# Side-chain swaps in a minibinder against serine/arginine repetitive matrix protein 1

Target, serine/arginine repetitive matrix protein 1: MTKVNLEVIKPWITQRVTEILGFEDDVVIEFIFNQLEEKHPDSKMMQINLTGFLNGKNAREFMRDLWPLLLSAQDNIAGIPSAFLEQKKEEIKQRQIEQEKLASLKKIDDE

Starting binder, a 76-residue minibinder: SAEEIEVYLEIMKDYAIENGMEEAVEAITELIRVYREHPGGKVSDEKIVELFKALTSGDVERAKEVIKEMIREIQN

Backbone model:
């Protein structure tokens, strides 16, 4: 986990847990952060421990979503999940499309 | 790789905003502006990694130093 940029992933964790529970539970969120800050986190043990906070279904769903993010982050130079990079790329692309639309409308008005 | 430098800089900016690092936000914003204004400006993977490490360790002064170095490299 030392190659993973956990600080960038922590907001996703907070949001995902809050979506699953329907409210923000800082005790559960902090528990997850502490588990991931261990040198060799165990995905099965973490899921078992989360069952007490989330129930079995929610714990499986959360771990299913989290673990691929961690694995892809290990392969990145900056420790960033591939899904986060793709999401940001799409946001930038959409921003550029909107800017081009506005520029085209202004050019028509100037003519 | 350095192919999508702007993507990394935008993620760094989001991180600084979320953590209330106002000086870092200002510095990263200037770095993005300079990068966009200098087509062909170069930013190394090493500088990207150094900047991320400084930000996530809370070392705002080191982050500002790395940003200044990156700006100088882009402008030269």
């Amino acid at each position: 986990m030392t190659k993973v940029n956990l600080e960038v992933i922590k907001p996703w964790i907070t949001q995902r847990v809050t979506e699953i529970l329907g409210f923000e539970d800082d005790v559960v969120i902090e528990f997850i952060f502490n588990q991931l800050e261990e040198k060799h986190p165990d995905s099965k043990m973490m899921q078992i421990n989360l069952t007490g906070f989330l129930n079995g279904k929610n714990a499986r769903e959360f771990m299913r979503d989290l673990w691929p993010l961690l694995l892809s982050a290990q392969d990145n130079i900056a420790g960033i999940p591939s899904a986060f990079l793709e999401q940001k790329k799409e946001e930038i692309k959409q921003r550029q499309i909107e800017q081009e639309k506005l520029a085209s409308l202004k050019k028509i008005d100037d003519e | 790789s350095a192919e999508e430098i702007e993507v990394y800089l935008e993620i760094m900016k989001d991180y600084a905003i979320e953590n209330g690092m106002e000086e870092a936000v200002e510095a990263i914003t200037e770095l993005i502006r300079v990068y966009r204004e200098h087509p062909g400006g170069k930013v190394s993977d090493e500088k990207i990694v150094e900047l991320f490490k400084a930000l996530t360790s809370g070392d705002v002064e080191r982050a500002k130093e790395v940003i200044k170095e990156m700006i100088r490299e882009i402008q030269n």

All structures and binding effects described here came from computation, and none was measured.

Round 1. Y15G+V49T altered the starting binder, the first reference, in which Y15 lay against target E7 and V49 against target I77. In this binder, the pair was predicted to reduce binding sharply. No reliable bound arrangement emerged. Glycine removes the ring and tends to weaken a helix, while threonine puts a hydroxyl beside a nonpolar partner, so either could have been responsible.

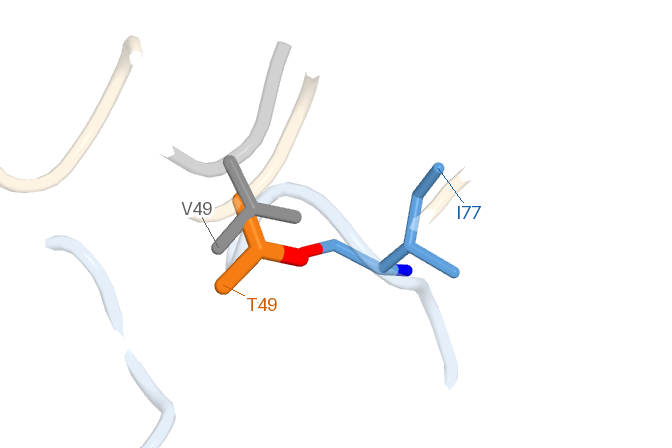
V49T beside target I77, with the old side chain in gray, the new one in orange and target residues in blue. Throughout, dashed lines are the polar contacts of just the one model drawn; a bond that most other predictions lack is treated as absent in the text.

Round 2. Y8L+Y15N+D45F replaced binder Y8, which hydrogen-bonded to target N76 and touched I77, A78 and L85. Binder Y15 met target E7, and binder D45 met target I77. With these swaps, recognition of the target was expected to deteriorate severely. The binder could not be placed with confidence. Losing both aromatic rings from helix 1 may have outweighed anything phenylalanine offered at position 45.

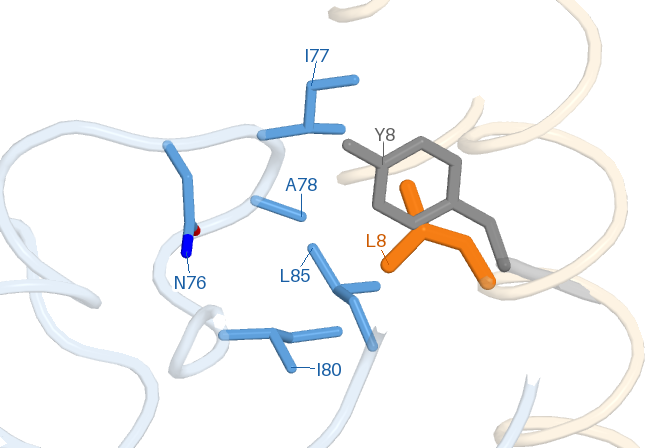
Y8L with target N76, I77, A78, I80 and L85.

Round 3. I11L+F52A changed binder I11, which rested on target L85 and K88, and binder F52, which covered target A78 and I80. After these swaps, the modelled binder held the target more loosely than the reference did. L11 kept the old contacts and added target I80, but A52 only grazed target N5 and A78. Binder Y8 moved its hydrogen bond to the backbone of target I77. Lost nonpolar bulk at position 52 was the likelier cause.

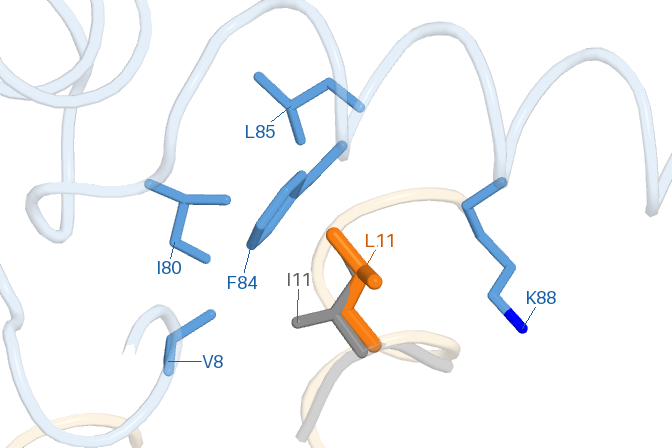
I11L among target V8, I80, F84, L85 and K88.

Round 4. Y8I+D14Y removed the binder tyrosine bonded to target N76 and the aspartate that formed a salt bridge with target K88. Under these swaps, computed binding was far worse. The complex had no dependable geometry. Isoleucine cannot hydrogen-bond through its side chain and tyrosine offers lysine no negative charge, so both losses may have counted.

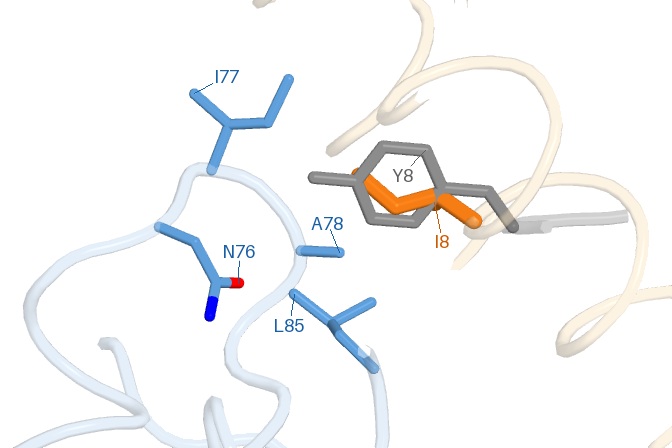
Y8I near target N76, I77, A78 and L85.

Round 5. E4M+I11Y replaced binder E4, which skimmed target K89, and I11, which lay on target L85 and K88. In this binder, the pair did not appreciably alter predicted binding, and it was not kept. M4 settled against target K89 and Y11 against I80 and K88, while binder Y8 lost its bond to target N76 and binder Y15 left target E7. Gains and losses may have cancelled.

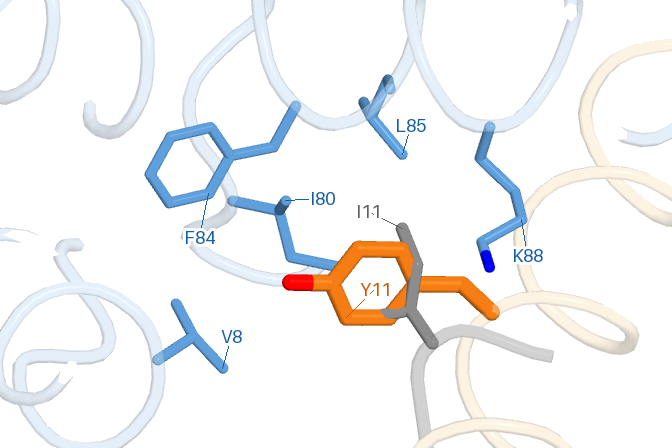
I11Y among target V8, I80, F84, L85 and K88.

Round 6. V7N+Y8F changed binder V7, nestled against target L85, K88 and K89, and binder Y8, the partner of target N76. With both made, recognition was predicted to deteriorate greatly. No credible binding position was found. Asparagine probably suited the leucine and the lysines' carbon chains poorly, and its presence left the cost of removing the tyrosine hydroxyl unknown.

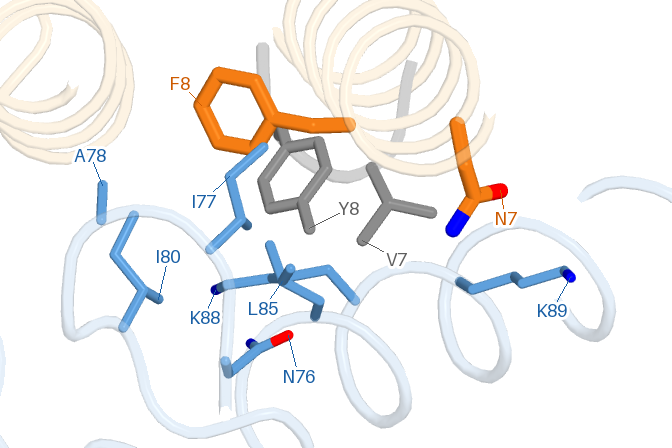
Y8F and V7N with target N76, I77, A78, I80, L85, K88 and K89.

Round 7. F52M+I74V replaced the binder ring over target A78 and I80 and shortened a helix 4 residue with no lasting target contact. After these swaps, the binder was predicted to hold on more tightly than the reference, and it became the new reference. M52 reached target N5 and V8, binder Y8 gained target I80, and V74 stayed off the interface. Flexible methionine may have fitted better than a rigid ring, although an indirect effect of V74 could not be excluded.

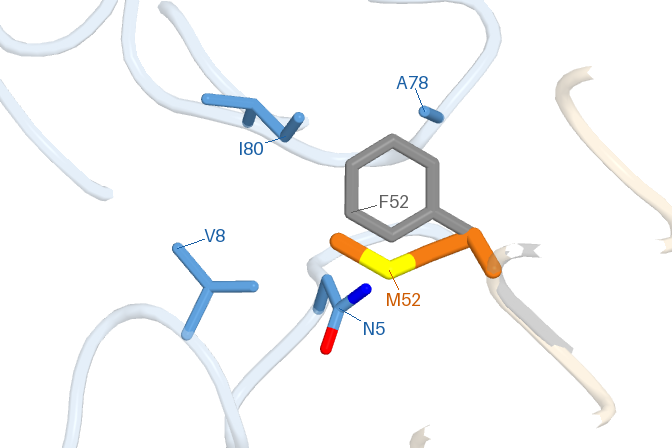
F52M with target N5, V8, A78 and I80.

Round 8. R36M+D45E+I48L changed binder R36, which sat near the similarly charged target R95, along with D45 and I48, which touched target I77, the latter only lightly. Under these swaps, modelled binding was essentially unaffected, and the reference stood. M36 left the interface, E45 and L48 both leaned on target I77, and binder Y8 traded its bond to target N76 for one to the I77 backbone. Any relief of repulsion was apparently small or offset.

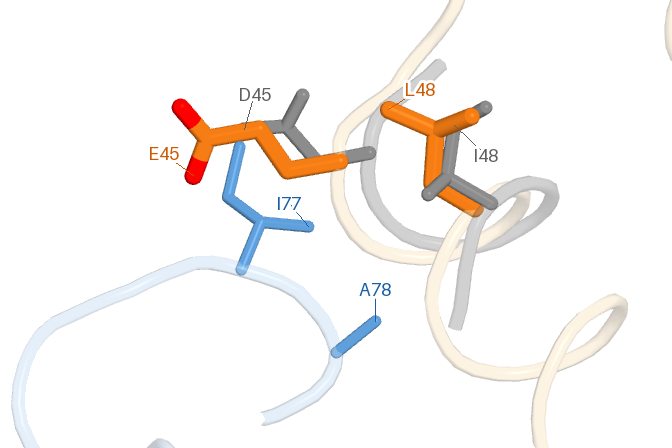
D45E and I48L beside target I77 and A78.

Round 9. I11F+D45W enlarged binder I11, now against target I80, L85 and K88, and binder D45, against target I77. In this binder, the pair boosted predicted binding and was carried forward. F11 kept those partners and added target V8 and F84, while W45 lay on I77. Binder Y8 gave up target I77 and A78, and binder Y15 left target E7. Phenylalanine probably filled the hydrophobic patch more fully, and tryptophan may have suited isoleucine better than a carboxylate had, but their contributions were not separated.

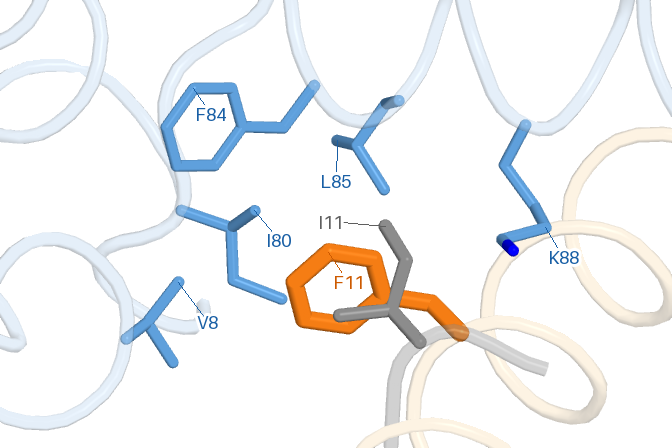
I11F among target V8, I80, F84, L85 and K88.

Round 10. E6R+Y8H replaced binder E6, which brushed target I92, and Y8, which bonded to target N76 and touched I80 and L85. With these swaps, recognition was computed to deteriorate. R6 remained marginal, and H8 preserved the hydrogen bond and the L85 contact but lost I80. A new salt bridge from binder E3 to target K89 did not compensate. The smaller, more polar ring may have covered the target less well.

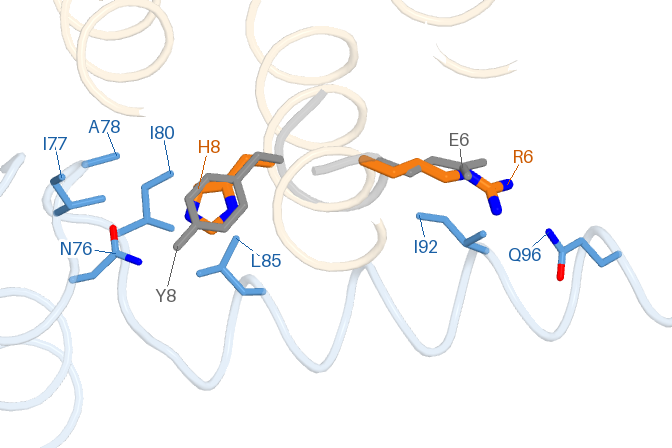
Y8H and E6R with target N76, I77, A78, I80, L85, I92 and Q96.

Round 11. E6R+Y15F+V43I changed binder E6 at the edge of target I92, binder Y15 on target V8, and binder V43, a loop residue without a regular target partner. After these swaps, the modelled binder held on more tightly than the reference and replaced it. F15 touched target E7 and V8, and binder T56 gained a hydrogen bond to target N5. I43 stayed clear. R6 approached the positive target R95 as binder R36 ceased to, which offered no obvious benefit. Better seating of the ring at position 15 was a plausible explanation. The presence of E6R in this gain also pointed to Y8H as the liability in round 10.

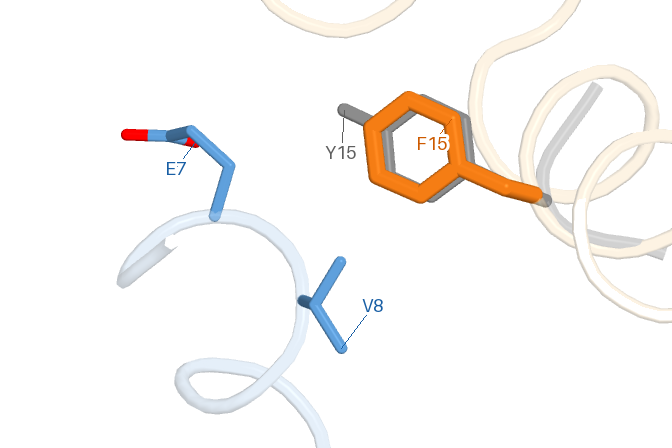
Y15F beside target E7 and V8.

Round 12. E10D+F11Y altered binder E10, which lay along target K88 and I92 and formed a salt bridge with R95, and binder F11, now on target V8, I80, F84 and K88. Under these swaps, predicted binding was worse. D10 bridged to both K88 and R95 but came close to the negative target E91, and Y11 lost target V8. Repulsion, or a hydroxyl in a nonpolar patch, may have outweighed the added salt bridge.

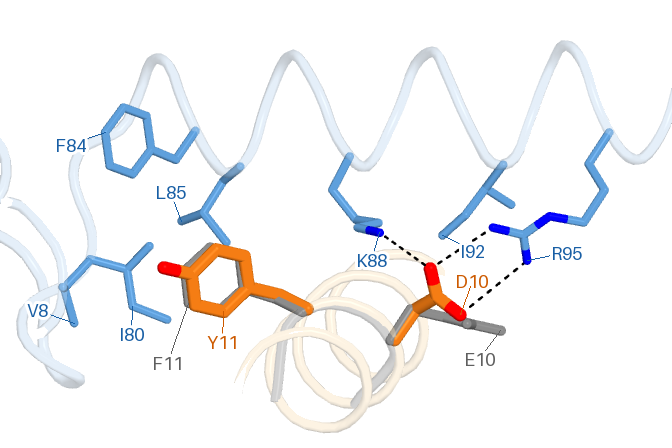
F11Y and E10D with target V8, I80, F84, L85, K88, I92 and R95.

Round 13. D14N+M52A neutralized binder D14, paired with target K88 and close to E91, and truncated binder M52, by then resting on target A78. In this binder, the pair was expected to reduce binding drastically. The bound position was left uncertain. Losing the salt bridge probably compounded the loss of bulk suspected in round 3.

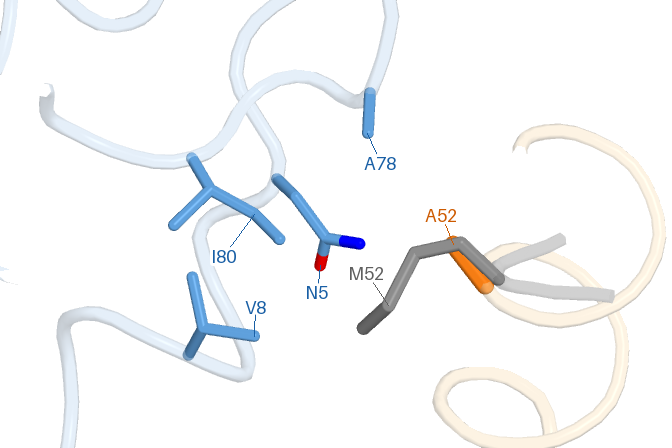
M52A with target N5, V8, A78 and I80.

Round 14. Y8H+E10H+F11Y replaced the binder residues that bonded to target N76, bridged to target R95 and filled the patch around target F84, respectively. With all three made, modelled recognition deteriorated steeply. H8 again lost target I80, H10 formed no bridge to R95, and Y11 lost target K88. Binder F15 and M52 also slipped off target E7 and A78. These losses presumably accumulated, despite a salt bridge from binder E3 to target K89.

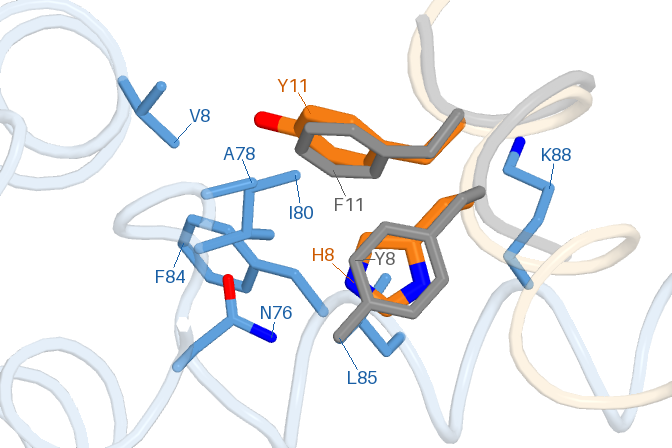
F11Y and Y8H with target V8, N76, A78, I80, F84, L85 and K88.

Round 15. Y8Q+E10A removed the binder ring on target N76, I80 and L85 and the carboxylate facing target R95. After these swaps, the binder was predicted to hold on far more loosely than the reference. No trustworthy complex was obtained. Glutamine can hydrogen-bond but lacks a broad packing face, and alanine cannot form a salt bridge, so both may have contributed.

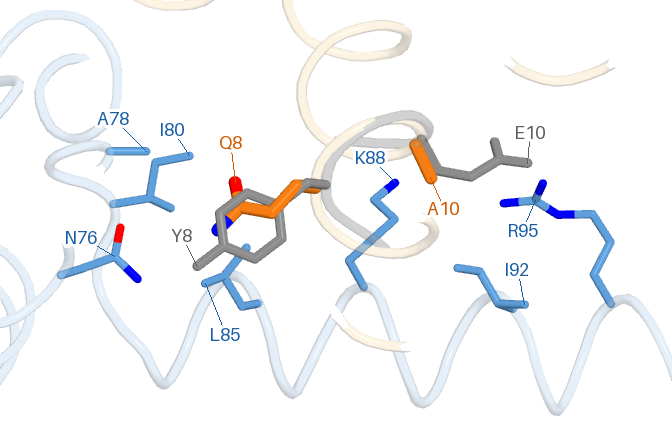
Y8Q and E10A with target N76, A78, I80, L85, K88, I92 and R95.

Round 16. F11L+F15A replaced the binder rings on target V8, I80, F84 and K88 and on target E7 and V8. Under these swaps, computed binding was much worse. L11 touched I80, L85 and K88 but reached neither V8 nor F84, and A15 made no persistent contact. Reduced nonpolar coverage was the likely reason.

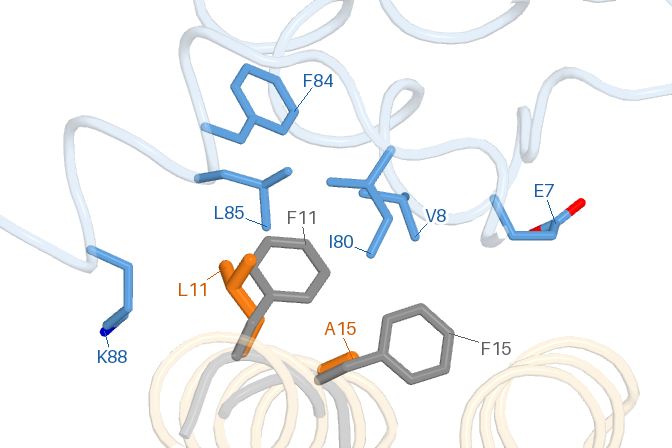
F11L and F15A with target E7, V8, I80, F84, L85 and K88.

The best design was the reference from round 11, carrying E6R+I11F+Y15F+V43I+D45W+F52M+I74V. Its interface was modelled with confidence, and its predicted binding was far better than that of the starting binder.

Final binder: SAEEIRVYLEFMKDFAIENGMEEAVEAITELIRVYREHPGGKISWEKIVELMKALTSGDVERAKEVIKEMIREVQN

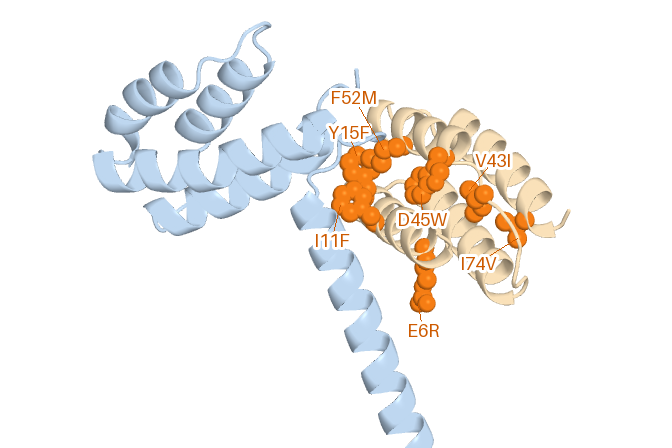
The final complex, with the target in pale blue, the binder in pale orange and side chains that differ from the start as orange spheres.

Because swaps always came in groups, the preferences at individual positions remained inferences. The predictions favored a hydrophobic core on binder helix 1: valine at 7 against target L85, K88 and K89, phenylalanine at 11 against target V8, I80, F84 and K88, and phenylalanine at 15 over target E7 and V8. They also favored tyrosine at binder position 8, where every replacement belonged to a losing design. Its packing appeared to matter alongside its bond to target N76, since histidine kept that bond in weaker designs and tyrosine lost it in unchanged ones.

Beside this core, the predictions favored acidic binder residues, E10 facing target R95 and D14 facing target K88. On binder helix 3, they favored W45 and V49 against target I77, and methionine at 52 near target A78, with the untested T56 bonding to target N5. They argued against very small residues at binder positions 15 and 52, polar replacements for V7 or V49, tyrosine or leucine in place of F11, and removal of the charge at 10 or 14.